Engineer: The target is a phage tail protein from Betaproteobacteria.

Target sequence: MSEPITLEKPIARGEQTIPAITLRKPDAGALRGIVLSDLLRMEAGAVADLLPRITEPPLLPHEVARMDAADLMACAVEISNFLLPRSLKPAG

Starting minibinder sequence: MTDSTIERTARTVAWHFRRYAERGTKQDADTVANIGKLLSALEKESPRIFRRLMRAVERALKEMAQ

The two are predicted to dock like this:
Amino acid sequence: MSEPITLEKPIARGEQTIPAITLRKPDAGALRGIVLSDLLRMEAGAVADLLPRITEPPLLPHEVARMDAADLMACAVEISNFLLPRSLKPAG
Amino acid sequence: MTDSTIERTARTVAWHFRRYAERGTKQDADTVANIGKLLSALEKESPRIFRRLMRAVERALKEMAQ
């Protein structure tokens, strides 16, 4: 589980608004069909494919497709940090 | 983007930039290119956040050079 990411563009879902999300570390099931090296390289398509499987609350694919660039980048960074070995992670 | 999120993002970006500069592997180059695509989208959508992030990246790179 990650630190909460406050969304620049809260996601509207009818009467509900999602102002922040958390990400959980993906397990093998969540990674099914996703090229791991693409995630490690922060490839936006791979990140977008993964996000519906690991966000809390779960985001829908079309909601991910419309995410603000800042929010997508924050997610890509968190995914990278989940997947990198501890010895390779940036400090902080 | 909160200040905390900007700092976390900047440290990761700086780490990849430095790693590419030091190693220069194809995987490092691909990562830097993909970060560049995300940064380009950020600059278009949120120029103020982009500038804040890039200042934080510069700071992080200077700290890593110490």

Analyst: All structures and outcomes here come from computation, not from experiment.

Engineer: The first candidate combines Ser4Ala and Tyr20Phe in the binder's first helix, where neither original residue steadily touches the target. What does the pair do to the strength of the complex?

Analyst: It is predicted to strengthen it, so this becomes the template, the design that new replacements build on. Neither new residue makes steady contact, but binder Thr12 gains a hydrogen bond to target Asn81. Alanine may stabilize the helix, though neither replacement can be credited alone.

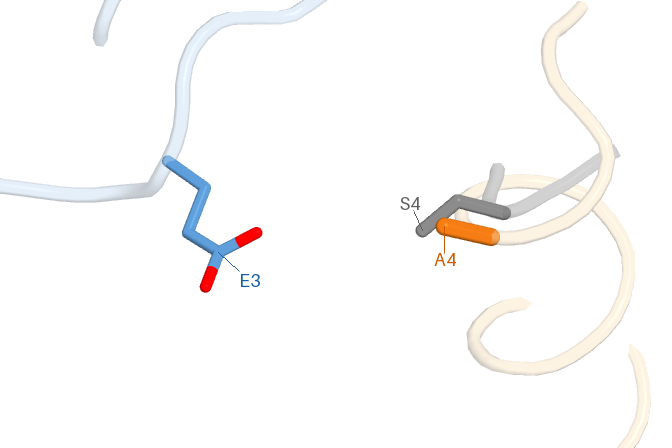
Ser4Ala is shown with target Glu3, with the old side chain gray, the new one orange and the target blue. The close-ups each come from a single predicted structure, whose polar contacts are dashed; the text follows the consensus of the predictions, so the two can differ.

Engineer: Binder Leu38, in the second helix, rests against target Leu72 and Met73. Does Leu38Gly enhance binding?

Analyst: No, it reduces predicted binding. Glycine only grazes Met73, and binder Leu53 loses its contact with that residue. Removing the side chain probably leaves a hollow in the hydrophobic interface.

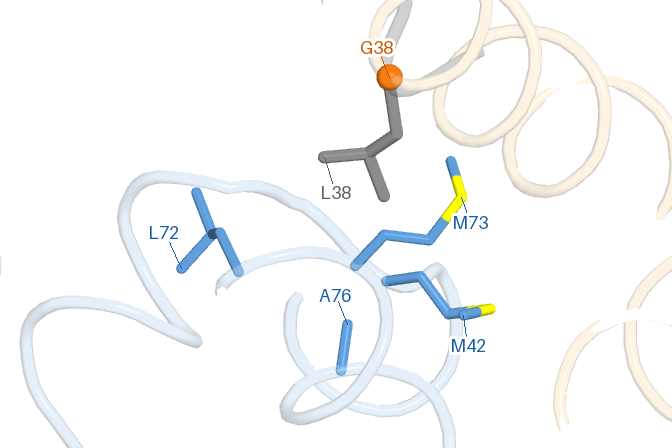
Leu38Gly is shown with target Met42, Leu72, Met73 and Ala76.

Engineer: Binder His16, in the first helix, brushes target Leu40, Met42, Ser80 and Leu84. Would His16Val hurt how the binder sticks?

Analyst: Yes, it's predicted to hurt. Valine makes no lasting contact. Elsewhere, binder Thr31 picks up target Met42, while binder Met1 loses target Ala74. Valine may be too short here, and its branching near the backbone suits helices poorly.

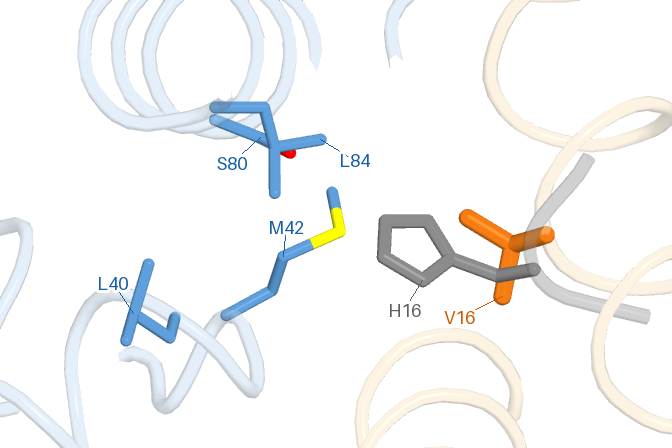
His16Val is shown with target Leu40, Met42, Ser80 and Leu84.

Engineer: Binder Leu53, in the third helix, lies against target Met73. Does Leu53Phe retain, exceed or fall short of the template's binding?

Analyst: It falls far short in the prediction. Phenylalanine still meets Met73, so the contacts don't explain the drop. Perhaps the ring fits badly between the binder's helices.

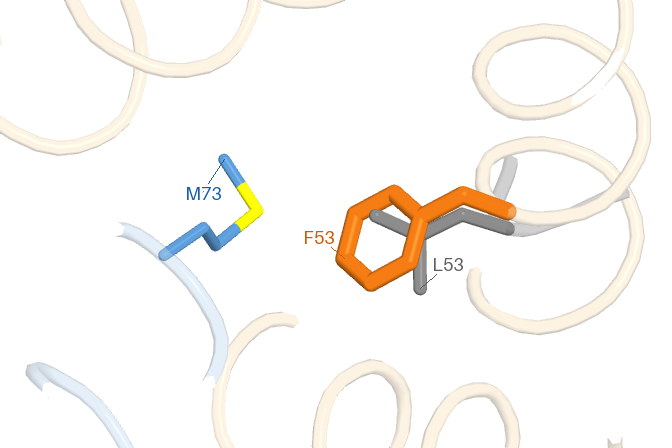
Leu53Phe is shown with target Met73.

Engineer: Binder Trp15, in the first helix, touches target Leu84 and Lys89. Binder Asn34, in the second, hydrogen-bonds to the target's Arg41 backbone and contacts its Met42 and Glu43. How do Trp15Tyr and Asn34Tyr together affect complex formation?

Analyst: It is predicted to be strongly disfavoured. No reliable bound arrangement emerges, so the new contacts are unknown. Tyrosine may be too bulky for asparagine's close approach to the backbone, but either replacement could be responsible.

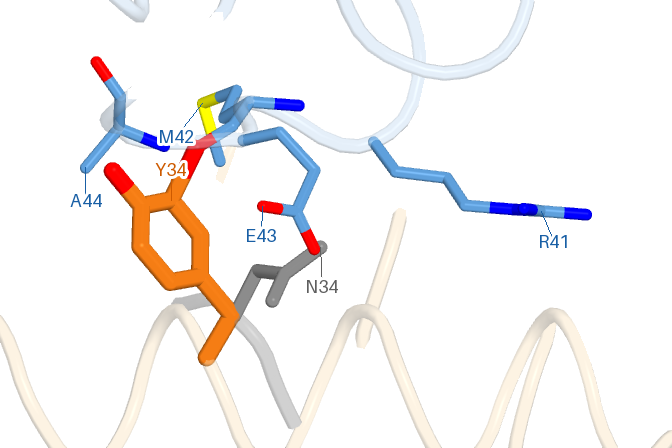
Asn34Tyr is shown with target Arg41, Met42, Glu43 and Ala44.

Engineer: Binder Glu45, in the second helix, touches target Ala69 and hydrogen-bonds to its backbone, close to the like charge of target Asp68. Does Glu45Tyr sacrifice binding strength?

Analyst: No, predicted strength is roughly preserved, and the template stays unchanged. Tyrosine has no steady contact, while binder Thr31 gains one with target Met42. Relief from charge repulsion may offset the lost hydrogen bond and packing.

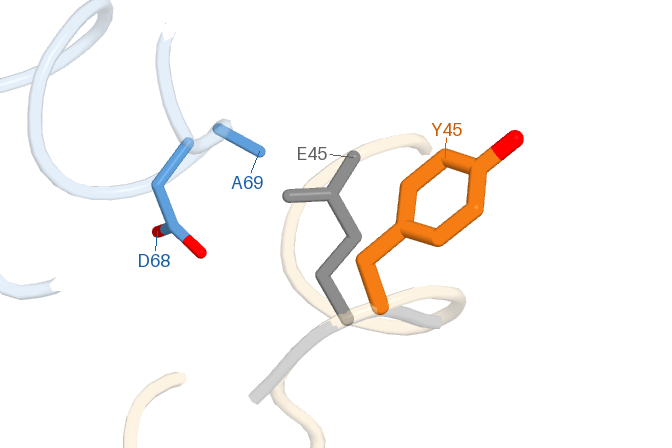
Glu45Tyr is shown with target Asp68 and Ala69.

Engineer: Back at binder His16, with its light touch on target Leu40, Met42, Ser80 and Leu84, what does His16Tyr do to the strength of the complex?

Analyst: Nothing notable is predicted, so histidine stays. Tyrosine settles against Met42, Ser80 and Leu84 and hydrogen-bonds to Ser80. Given the valine result, a ring seems to suit this position, though the added contacts bring no clear gain.

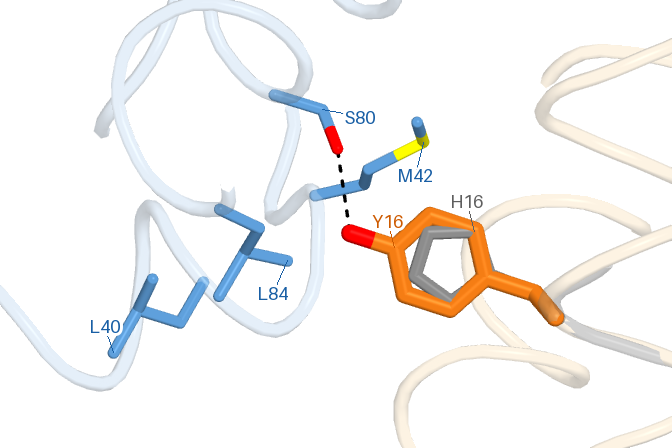
His16Tyr is shown with target Leu40, Met42, Ser80 and Leu84.

Engineer: Binder Asp30, in the second helix, sits against target Arg41 and forms a salt bridge with it. Does Asp30Leu enhance binding?

Analyst: No, modelled binding drops. Leucine still contacts Arg41, and binder Gln27 gains a hydrogen bond to it, but the salt bridge is gone. Binder Met1 also loses target Ala74, and binder Thr12 its bond to target Asn81. Packing apparently cannot substitute for the charge pair.

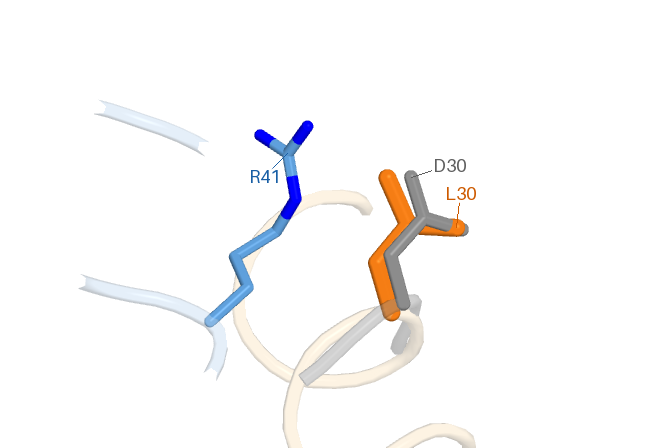
Asp30Leu is shown with target Arg41.

Engineer: Would Asp30Ala, which puts a small side chain in place of that same partner of target Arg41, hurt binding?

Analyst: Yes, it's expected to hurt. Alanine hardly reaches Arg41, and the bond from binder Thr12 to target Asn81 disappears again. With both a large and a small neutral residue faring worse, the negative charge is probably what matters.

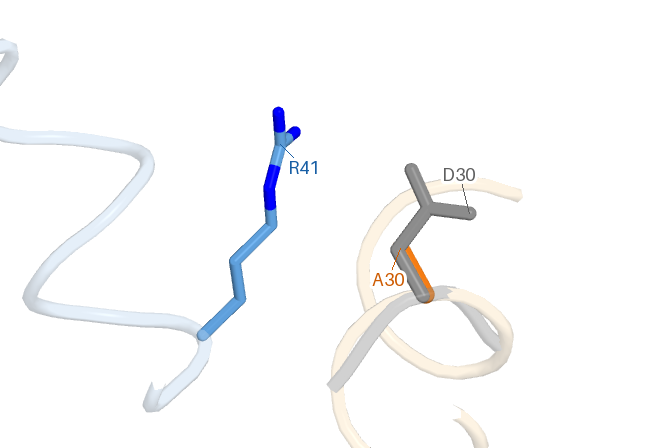
Asp30Ala is shown with target Arg41.

Engineer: In the binder's first helix, Arg8 forms a salt bridge with target Glu78, and Trp15 touches target Leu84 and Lys89. Does Arg8Tyr with Trp15Ala retain, exceed or fall short of the template's binding?

Analyst: It is predicted to fall short. Tyrosine lies along target Val77, Glu78 and Asn81, hydrogen-bonding to the last two, while alanine makes no steady contact. Losing the salt bridge, the large ring or both probably outweighs those gains.

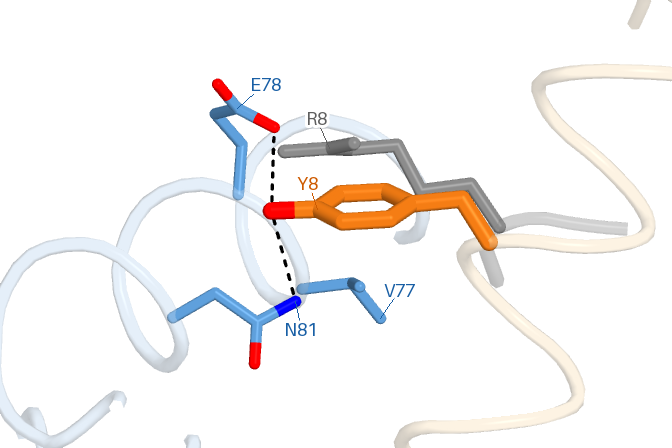
Arg8Tyr is shown with target Val77, Glu78 and Asn81.

Engineer: In the binder's second helix, Ile35 contacts target Met42, and Glu45 holds target Ala69 beside Asp68. What is the outlook for complex formation with Ile35Phe and Glu45Leu?

Analyst: It is predicted to be disfavoured. Phenylalanine reaches target Met42, Met73 and Val77, while leucine only skims Ala69, without the hydrogen bond. Binder Met1 and Leu53 lose target Ala74 and Met73, respectively. Since position 45 tolerates tyrosine, crowding by the phenylalanine is plausible, but this candidate doesn't isolate it.

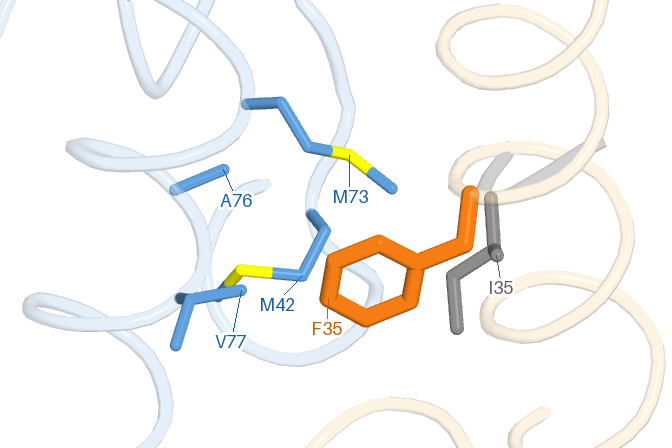
Ile35Phe is shown with target Met42, Met73, Ala76 and Val77.

Engineer: Binder Leu42, in the second helix, covers target Ala69 and Ala70. Does Leu42Arg sacrifice binding strength?

Analyst: Yes, a great deal of predicted strength is lost, and the binder can no longer be placed with confidence. Two alanines offer a small nonpolar surface, probably a poor home for a long, charged side chain.

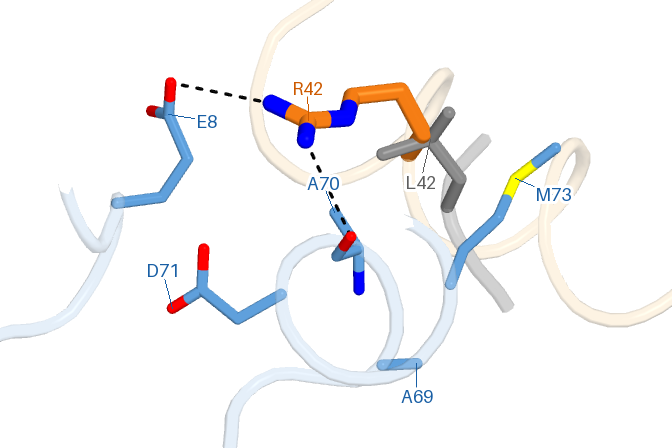
Leu42Arg is shown with target Glu8, Ala69, Ala70, Asp71 and Met73.

Engineer: Binder Glu22, in the first helix, has no steady contact with the target. What does Glu22Leu do to the strength of the complex?

Analyst: It strengthens it in the prediction, and this candidate becomes the template. Leucine makes no steady contact either, so the interface offers no explanation. The effect may come through the binder's own fold or overall charge.

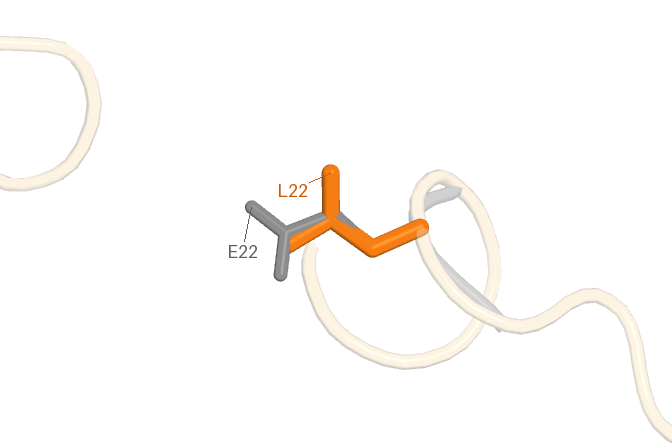
Glu22Leu is shown, with no target residue near enough to draw.

Engineer: Binder Thr12, in the first helix, touches target Val77 and hydrogen-bonds to target Asn81. Binder Thr31, in the second, leans on target Arg41. Do Thr12Met and Thr31Gln together enhance binding?

Analyst: No, predicted binding falls sharply, leaving no trustworthy bound structure. Both new side chains are longer than threonine and may not fit where the helices approach the target, though their effects can't be separated.

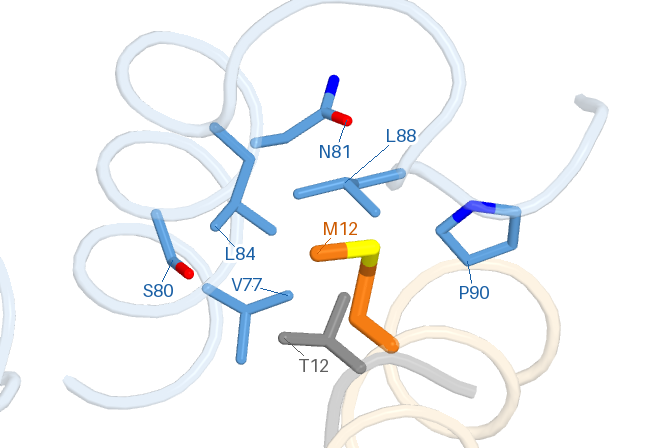
Thr12Met is shown with target Val77, Ser80, Asn81, Leu84, Leu88 and Pro90.

Engineer: Returning to binder Leu38, against target Leu72 and Met73, would Leu38Gln hurt how the binder sticks?

Analyst: Yes, it's predicted to hurt badly. Glutamine keeps Met73 and hydrogen-bonds to the backbone of target Met42, but loses Leu72. Burying a polar amide probably costs more than that bond returns. Together with glycine, this suggests a need for hydrophobic bulk.

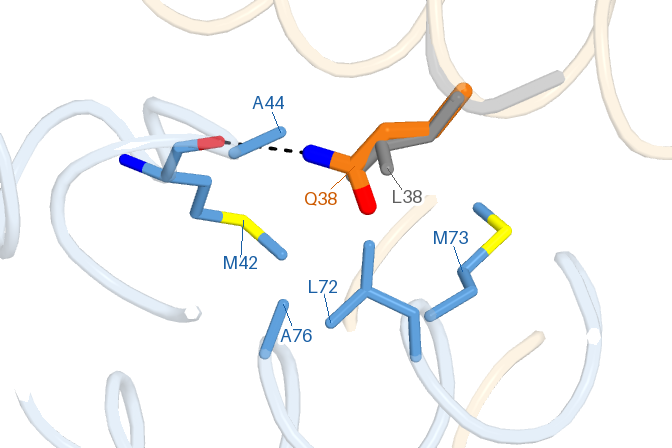
Leu38Gln is shown with target Met42, Ala44, Leu72, Met73 and Ala76.

Engineer: In the current template, binder Trp15 rests on target Leu84 and Leu88. Does Trp15Phe retain, exceed or fall short of the template's binding?

Analyst: It is predicted to exceed it, and the replacement is kept. Phenylalanine touches the same leucines, so the contacts alone don't explain the gain. Its smaller, wholly nonpolar ring may fit them more comfortably.

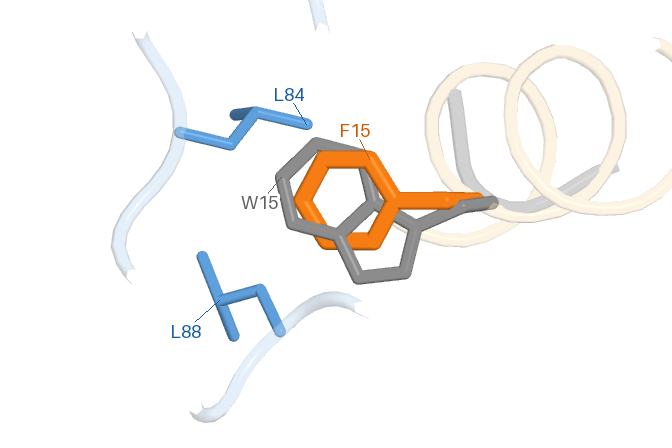
Trp15Phe is shown with target Leu84 and Leu88.

Engineer: Which design is best overall?

Analyst: That last candidate, carrying Ser4Ala, Trp15Phe, Tyr20Phe and Glu22Leu. It is predicted to bind far better than the starting design, with a confidently modelled interface.

Final sequence: MTDATIERTARTVAFHFRRFALRGTKQDADTVANIGKLLSALEKESPRIFRRLMRAVERALKEMAQ

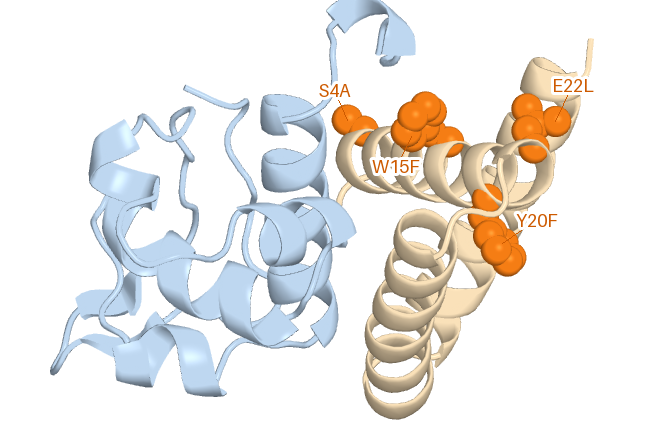
The final complex is shown with the target pale blue, the binder pale orange and the side chains that differ from the start as orange spheres.

Engineer: What does this target want from a binder?

Analyst: The predictions favour an aliphatic centre: binder Leu38 on target Leu72 and Met73, binder Leu42 on target Ala70, binder Leu53 on target Met73, and probably binder Ile35 on target Met42. Beside it, they favour phenylalanine at binder position 15 against target Leu84 and Leu88, and histidine or tyrosine at 16.

Among polar contacts, the salt bridge from binder Asp30 to target Arg41 has the clearest support. Binder Arg8, Thr12 and Asn34 pair with target Glu78, Asn81 and the Arg41 backbone, respectively, and look worth keeping, though that evidence comes from paired replacements. Binder position 45 tolerates tyrosine. Away from the interface, the predictions favour binder Leu22, and Ala4 together with Phe20.

They disfavour a hollow or a polar group at binder position 38, arginine at 42, phenylalanine at 53, valine at 16 and loss of the charge at 30. Additional contacts alone do not ensure better predicted binding.